# Side-chain swaps in a minibinder against a Malacoplasma iowae rhodanese-like domain

The starting design, a helical minibinder of 63 residues, lay with its second and third helices against a rhodanese-like domain-containing protein from Malacoplasma iowae.

Target sequence: MKNITWKSVLEKQNKDNVIVDIRDKETFDQLKINNDVINLNKDMIDNNQINLDKSKKYYIYCNRGMKSKEITEKLSKMGYDTSNIEGGYQEYIKNKK

Starting binder sequence: NEIEEIAASLTEEDLVELDAELDELEDLEEEDKENGTLSEEERRQVRERKRAIIEILKAYAAL

In silico complex, binder last:
């Protein structure tokens, strides 16, 4: 499984390097780190609404970085190019200040 | 307002605890969706507490 830091992923973010928030919709809507982040929550995964492009790179985060490791591995086994963002939202908000 | 006062007083340890509690509440909701483990009252309490945490974290991010 691939891991990346917030510093690195924020420098790479563009149309082909996409940050994915896997938290539920309410948390994502209120706490997403910027407007270019997409949500892939459990409801979407359970309903097979994984609308990702296998030609792009995805950088996955959650609250503390634990659940995102599982989802990163799951998506990688499905053929997506995924990396886990170390420390999740918790690390991002600590470093923002 | 009370939320802004709470947000302004948060320590780093408080943030870690709020994020951990948010993770726990999300886990409870996921288990409930899969296995029906919460009562209606417990489901309401979980939702209410989760929203309170989200408001606090949102206010903190705006400081």
């Amino acid at each position: 499984m691939k891991n990346i830091t917030w510093k690195s992923v924020l420098e790479k973010q563009n149309k082909d390097n996409v940050i994915v928030d896997i938290r539920d919709k309410e948390t994502f809507d209120q706490l997403k780190i910027n407007n270019d982040v997409i949500n892939l929550n459990k409801d979407m995964i359970d309903n097979n609404q994984i609308n990702l492009d296998k030609s792009k790179k995805y950088y996955i985060y959650c609250n503390r970085g634990m659940k995102s490791k599982e989802i990163t591995e799951k998506l990688s086994k499905m053929g997506y190019d995924t990396s886990n963002i170390e420390g999740g939202y918790q690390e991002y908000i600590k470093n923002k200040k | 307002n009370e939320i802004e006062e709470i947000a302004a007083s948060l320590t780093e340890e408080d943030l870690v605890e709020l994020d951990a509690e948010l993770d726990e509440l999300e886990d409870l909701e996921e288990e409930d969706k899969e296995n029906g483990t919460l009562s209606e009252e417990e489901r309401r309490q979980v939702r209410e507490r989760k929203r309170a945490i989200i408001e606090i974290l949102k206010a903190y991010a705006a400081l």

The binder's largely acidic second helix ran past the target's Lys94, Gln90, Asn63, Arg64, Lys67 and Lys42. Its third helix offered positive charges to the target's Asp24 and Glu26, and hydrophobic side chains to the target's Leu31 and Ile93.

All structures and outcomes described here were computed, and none was confirmed by experiment. Each mutant was made from, and compared with, the best design so far, called the parent. Swaps always refer to binder residues.

## 1. Positions 23 and 50

The first mutant combined Asp23 to Ser with Lys50 to Asp. Asp23 had hydrogen-bonded to the target's Asn63 and formed a salt bridge with its Arg64, while Lys50 had paired with its Asp24. The calculation strongly disfavored the mutant, and no reliable pose emerged. Serine cannot form a salt bridge and aspartate would face a like charge, so either swap could have been responsible.

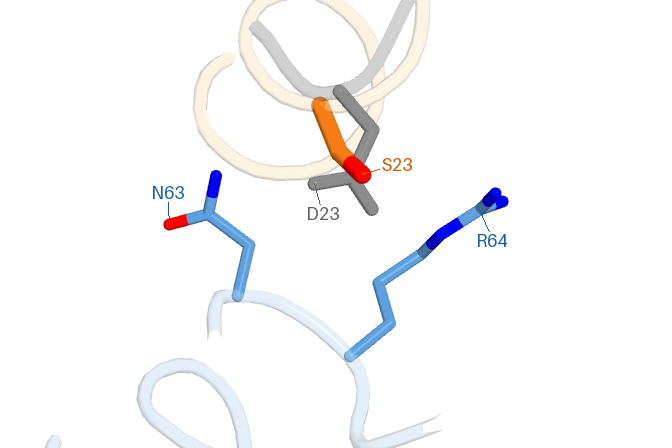
Asp23 to Ser beside target Asn63 and Arg64, with the old side chain gray, the new one orange and target residues blue, as in all close-ups. Here and below, any dashes link polar atoms that lie close in one sampled model; the text follows the consensus of the predictions, so the two can differ.

## 2. Position 26

The binder's Glu26, swapped to Asn, had hydrogen-bonded to the target's Thr27 and Asn63 while lying near the like charge of its Asp24. This mutant was disfavored, and its placement was uncertain. Asparagine removes the repulsion but may have been too short to fill the site.

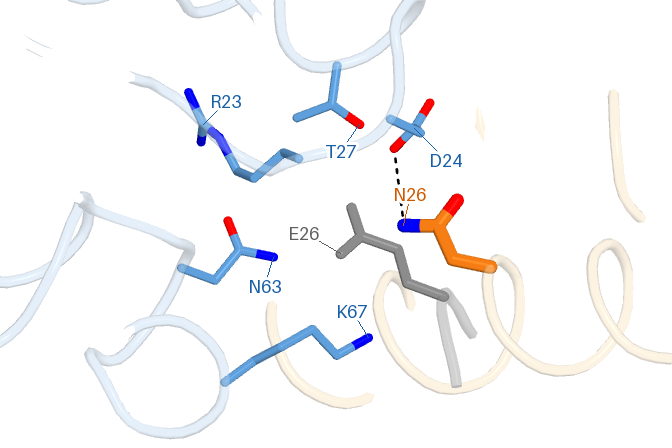
Binder Glu26 to Asn near target Asp24, Thr27 and Asn63.

## 3. Positions 16 and 33

Val16 to Ala was paired with Lys33 to Arg. Valine had rested on the target's Gln90, and lysine had formed a salt bridge with its Asp43. The calculation favored the pair, and this mutant became the parent. Both new residues only grazed those partners, while the binder's Glu26 gained packing against the target's Asp24. These contacts did not readily explain the improvement.

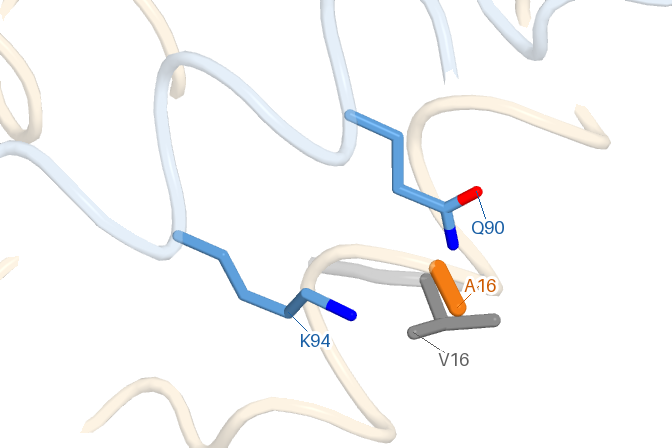
Val16 to Ala near target Gln90 and Lys94.

## 4. Positions 20 and 54

Ala20 to Val accompanied Ile54 to Leu. Ala20 had touched the target's Arg64, and Ile54 had lain against its Glu26, Gln30 and Leu31. The combination was disfavored. Val20 found no lasting partner, and Leu54 traded the target's Gln30 for Thr27. The binder's Asp19 gained contact with the target's Asn63 and Arg64, but its Leu22 left Asn63 and its Asp23 lost the Arg64 salt bridge, suggesting a costly shift of the second helix.

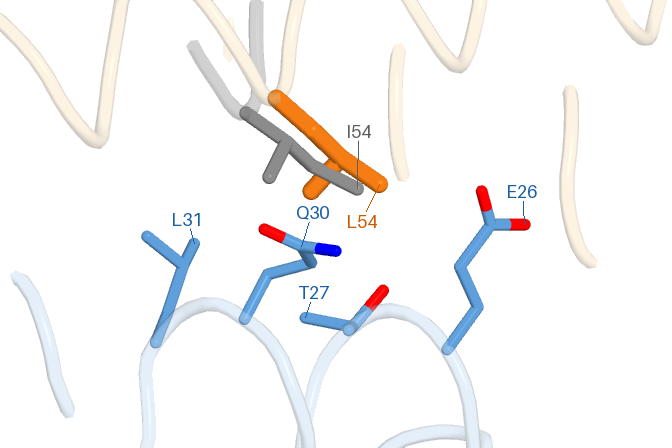
Ile54 to Leu among target Glu26, Thr27, Gln30 and Leu31.

## 5. Positions 12 and 22

This mutant carried Glu12 to Arg and Leu22 to Phe, at positions that had touched the target's Lys94 and Asn63, respectively. It was heavily disfavored and could not be placed with confidence. Arginine may have repelled the lysine, or the phenyl ring may have crowded the interface.

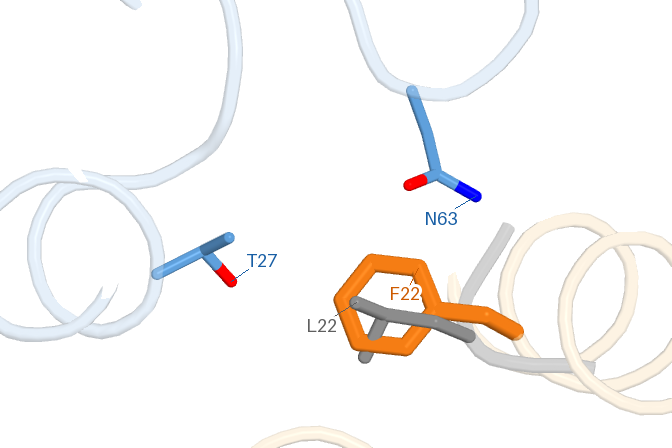
Leu22 to Phe beside target Thr27 and Asn63.

## 6. Positions 50 and 60

Lys50 to Met was made with Tyr60 to Gln. The lysine had paired with the target's Asp24, and the tyrosine had leaned on its Ile93 and Lys97. The calculation disfavored this mutant by a wide margin, leaving no dependable pose. Losing the positive charge, the aromatic surface or both could account for that.

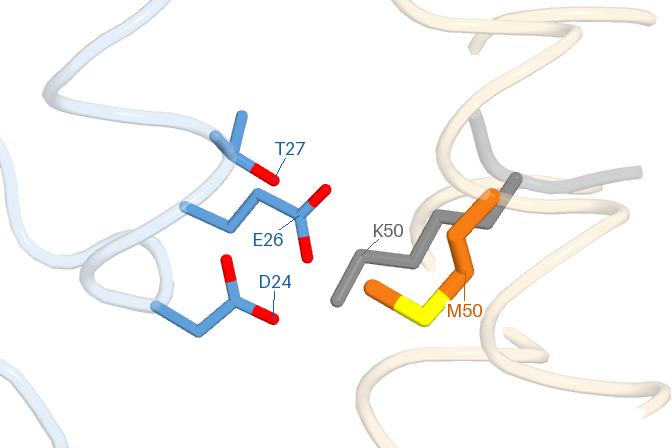
Lys50 to Met near target Asp24, Glu26 and Thr27.

## 7. Positions 27 and 34

Asp27 to Asn and Glu34 to Gln turned two acids into amides. Asp27 had formed a salt bridge with the target's Lys67, and Glu34 with its Lys42, though close to its Asp46. The mutant was disfavored, with an unresolved binding geometry. Since shapes changed little, lost charge pairing at one or both sites was the likely cause.

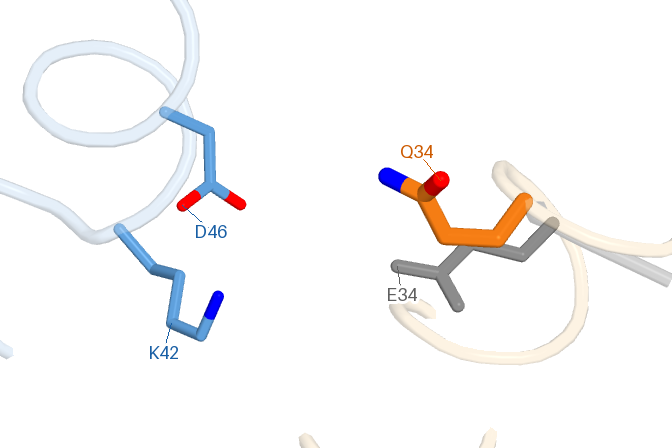
Glu34 to Gln near target Lys42 and Asp46.

## 8. Position 26

The binder's Glu26, which lay against the target's Asp24 and hydrogen-bonded to its Thr27 and Asn63, was swapped to His. The calculation strongly disfavored this, and no convincing arrangement was found. As with asparagine, removing the charge was not enough; a rigid ring may have fitted poorly where a long, flexible chain had lain.

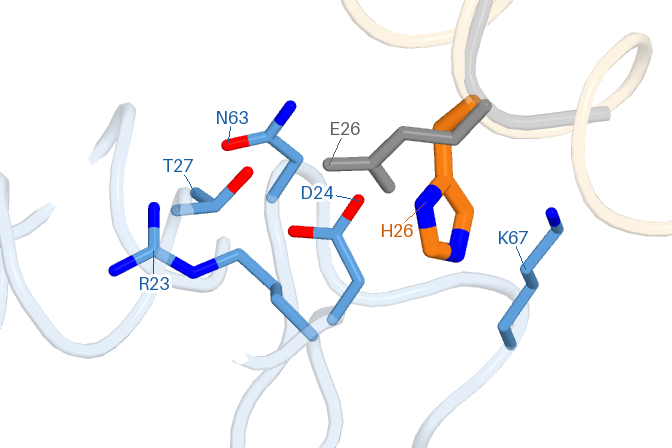
Binder Glu26 to His near target Asp24, Thr27 and Asn63.

## 9. Positions 26 and 52

The binder's Glu26 to Met was combined with Ala52 to Tyr. The glutamate had the contacts just described, whereas Ala52 had no regular target partner. This mutant was favored and became the parent. Met26 lay against the target's Asp24 without the old hydrogen bonds, Tyr52 stayed clear of the target, and the binder's Ala61 lost a backbone hydrogen bond to the target's Lys96. Methionine plausibly kept glutamate's reach and flexibility without its repulsion, although Tyr52 may also have contributed.

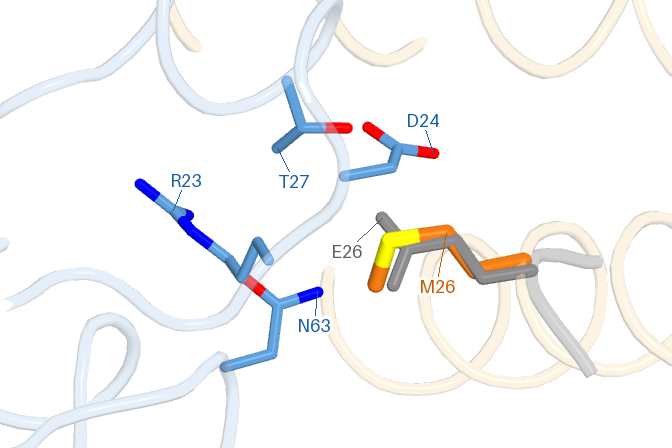
Binder Glu26 to Met near target Arg23, Asp24, Thr27 and Asn63.

## 10. Positions 30 and 60

Glu30 to Phe came with Tyr60 to Leu. Glu30 had packed against the target's Lys42 and formed a salt bridge with it, and Tyr60 had covered its Ile93. The pair was sharply disfavored and yielded no trustworthy pose. Phenylalanine offers no polar group to a charged patch, and leucine presents less surface than tyrosine; either might have mattered.

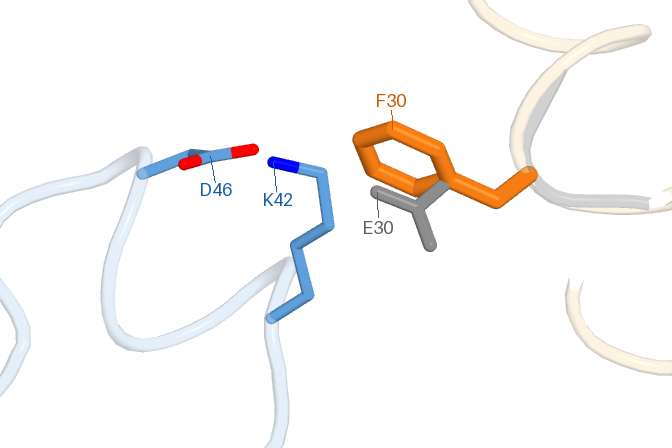
Glu30 to Phe, laid onto the parent's pose, near target Lys42 and Asp46.

## 11. Positions 50 and 61

Lys50 to Arg was joined by Ala61 to Phe. In this parent, Lys50 bridged the target's Asp24 and Glu26, and Ala61 touched its Lys96. The calculation strongly disfavored the mutant, whose position remained undefined. Arginine kept the charge, so the bulk or shape of one or both new side chains was the likelier problem.

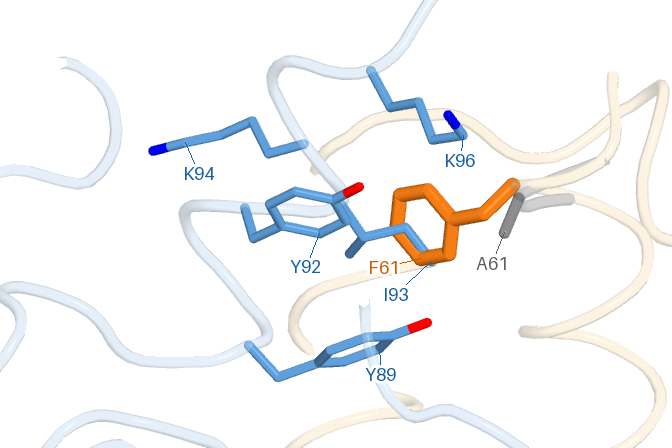
Ala61 to Phe, laid onto the parent's pose, near target Tyr89, Ile93 and Lys96.

## 12. Positions 9 and 26

Ser9 to Ala was combined with Met26 to Glu. Ser9, in the first helix, had made no consistent target contact, while Met26 had rested on the target's Asp24. This mutant was disfavored. Ala9 remained away from the target, and the restored glutamate regained its hydrogen bonds to the target's Thr27 and Asn63, along with the like charge of Asp24 nearby. With Tyr52 still present, this supported a role for methionine in the earlier gain, though the Ser9 swap left some doubt.

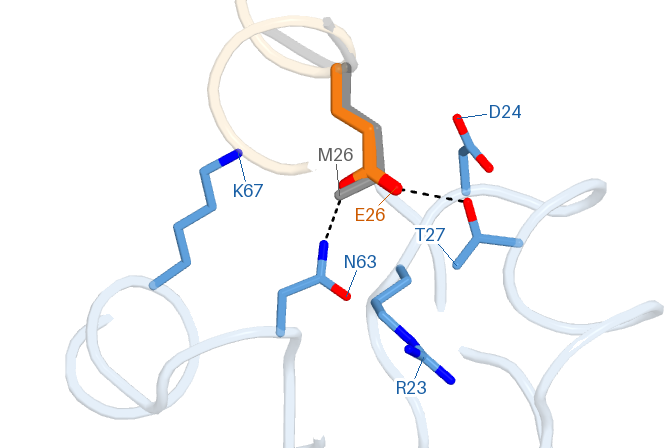
Met26 to Glu near target Asp24, Thr27 and Asn63.

## 13. Position 22

Leu22, which had nestled against the target's Asn63, was swapped to Lys. The calculation disfavored it heavily, and no credible pose remained. Considered with the earlier Phe22 mutant, this suggested a sheltered position that suited a medium-sized aliphatic side chain.

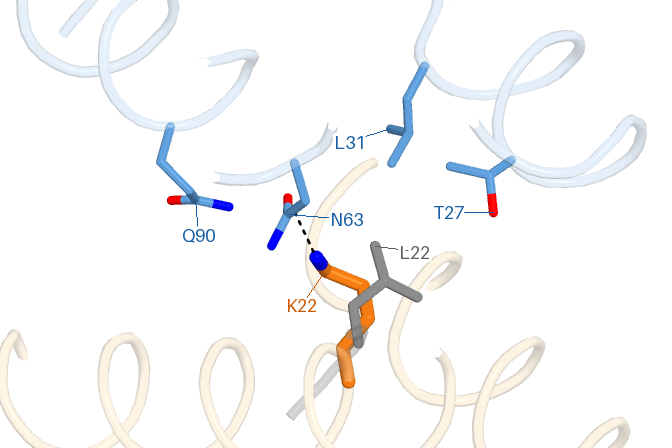
Leu22 to Lys near target Thr27, Leu31, Asn63 and Gln90.

## 14. Position 30

Glu30, a packing and salt-bridge partner of the target's Lys42, was swapped to Tyr. The calculation favored this mutant, making it the parent. Tyr30 still lay against Lys42 and added a hydrogen bond to the target's Asp46. The binder's Glu34 lost its own Lys42 salt bridge and approached the target's Asp43. A ring tipped with a hydroxyl apparently served both the lysine's hydrocarbon stem and the acid. Phenylalanine lacks that hydroxyl, but had been tried only alongside another swap.

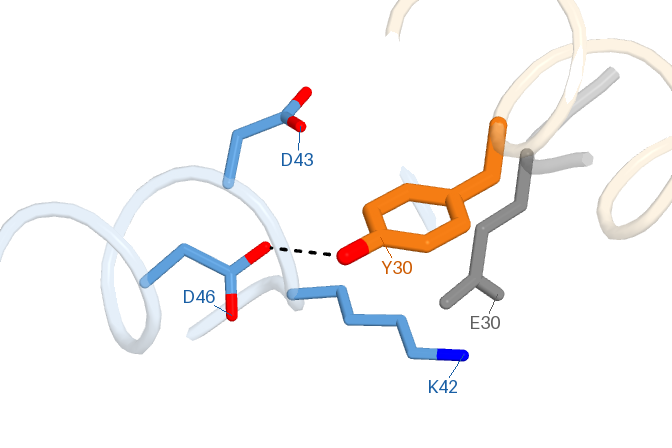
Glu30 to Tyr beside target Lys42, Asp43 and Asp46.

## 15. Position 61

Ala61, in contact with the target's Lys96, was swapped to Leu. The mutant was disfavored, even though Leu61 reached the target's Ile93 as well as Lys96 and the binder's Lys58 gained contact with the target's Leu31. The contacts did not explain the decline, but together with the Phe61 mutant it hinted at limited room.

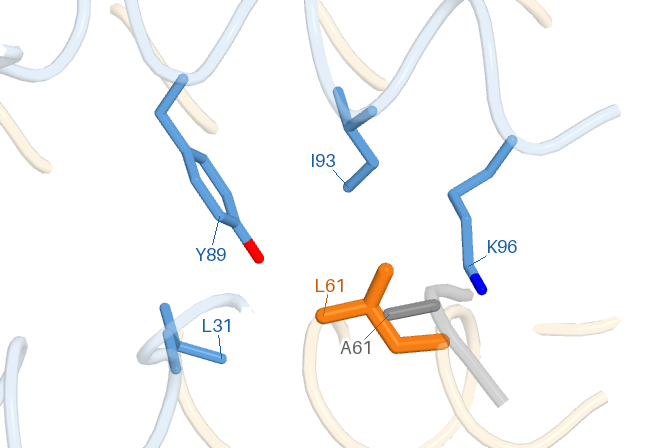
Ala61 to Leu near target Leu31, Tyr89, Ile93 and Lys96.

## 16. Position 19

Asp19, which had touched only the target's Gln90, was swapped to Phe. This was favored by the calculation, and the mutant became the parent. The ring spread across the target's Asn63, Arg64, Tyr89, Gln90 and Ile93, and the binder's Ala61 also met Ile93. Phenylalanine probably filled a partly hydrophobic hollow that a short acid had left largely empty.

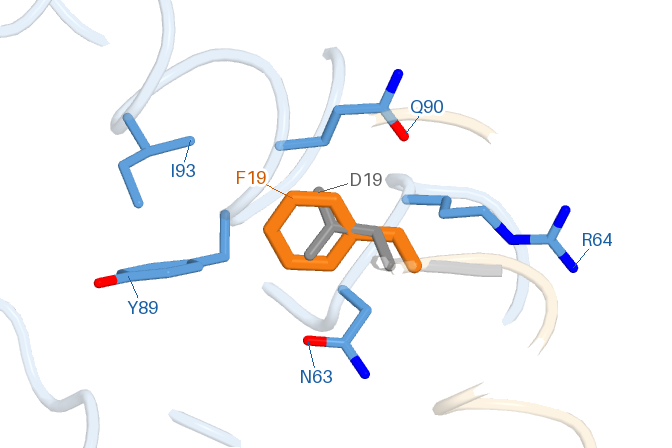
Asp19 to Phe among target Asn63, Arg64, Tyr89, Gln90 and Ile93.

## 17. Position 20

Ala20, by then only brushing the target's Arg64, was swapped to Val on its own. The calculation was essentially indifferent, and the parent was retained. Val20 rested on Arg64, the binder's Glu12 paired with the target's Lys94, and the binder's Leu15 gained contact with the target's Ile93 as Ala61 lost it. This cast suspicion on Leu54 in the fourth mutant, although the parents differed.

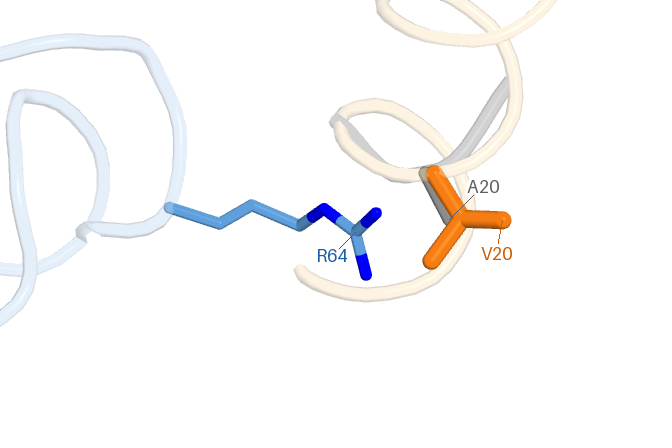
Ala20 to Val beside target Arg64.

## 18. Positions 34 and 60

Glu34 to Asp was paired with Tyr60 to Trp. Glu34 had sat near the like charges of the target's Asp43 and Asp46, and Tyr60 against its Ile93. The calculation disfavored the combination. Asp34 remained near Asp46, while Trp60 extended to the target's Lys94 and Lys97, with a backbone hydrogen bond to the latter. However, hydrogen bonds from the binder's Tyr30 to the target's Asp46 and from its Ala61 to the target's Lys96 disappeared, perhaps outweighing the added contact.

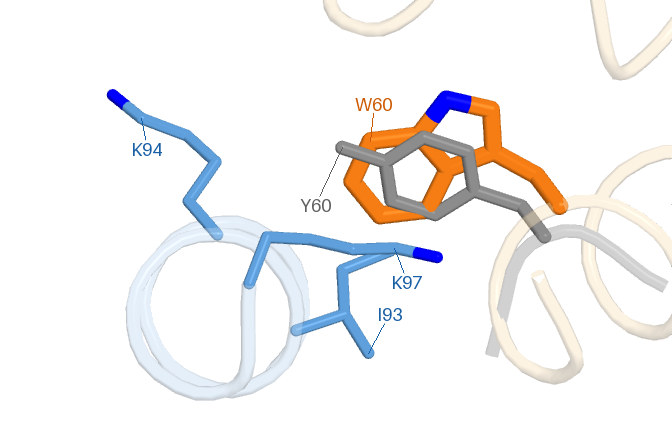
Tyr60 to Trp near target Ile93, Lys94 and Lys97.

## 19. Positions 23 and 33

Asp23 to Val accompanied Arg33 to Lys. Asp23 had hydrogen-bonded to the target's Asn63 and paired with its Arg64, and Arg33 had paired with its Asp43. This mutant was disfavored. Lys33 preserved its salt bridge, whereas Val23 merely touched Arg64, and the binder's Met26 left the target's Asp24. Losing the polar contacts at position 23 was the more plausible cause, though it was not isolated.

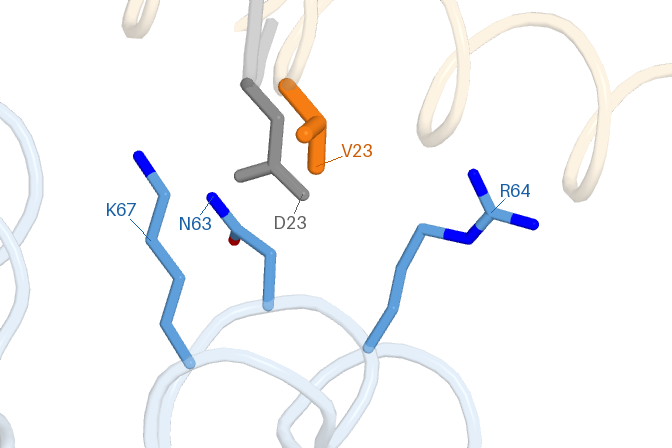
Asp23 to Val near target Asn63, Arg64 and Lys67.

## The final design and what the target wants

The best design overall was the sixteenth mutant, which the calculation favored greatly over the start and placed with confidence. It carried Val16 to Ala, Asp19 to Phe, Glu26 to Met, Glu30 to Tyr, Lys33 to Arg and Ala52 to Tyr.

Final binder sequence: NEIEEIAASLTEEDLAELFAELDELMDLEYEDRENGTLSEEERRQVRERKRYIIEILKAYAAL

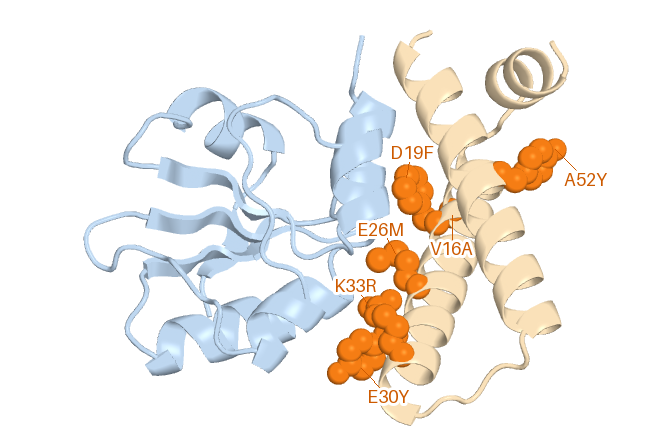
The final complex, with the target pale blue, the binder pale orange and side chains that differ from the start as orange spheres.

On the second helix, the predictions favored phenylalanine at 19 against the target's Tyr89 and Ile93, and tyrosine at 30 between its Lys42 and Asp46; both gains came from single swaps. They also supported leucine at 22 and a long, flexible, uncharged residue at 26 beside the target's Asp24.

Complementary charges surrounded this packing: acids at binder positions 23 and 27 for the target's Arg64 and Lys67, a base at 33 for its Asp43, and the binder's Lys50 and Arg51 for its Asp24 and Glu26 patch. The third helix added Ile54 and Leu57 against the target's Leu31, Lys58 against its Gln30, and Tyr60 and a small Ala61 against its Ile93. Evidence for most of these came from paired swaps or modelled contacts alone.

The predictions argued against lysine at 22, asparagine or histidine at 26 and larger residues at 61, and less directly against removing the charges at 23, 27 and 50 or replacing Tyr60. Added contact was not sufficient in itself, and seemed to help where the side chain matched both the space and the chemistry of its site.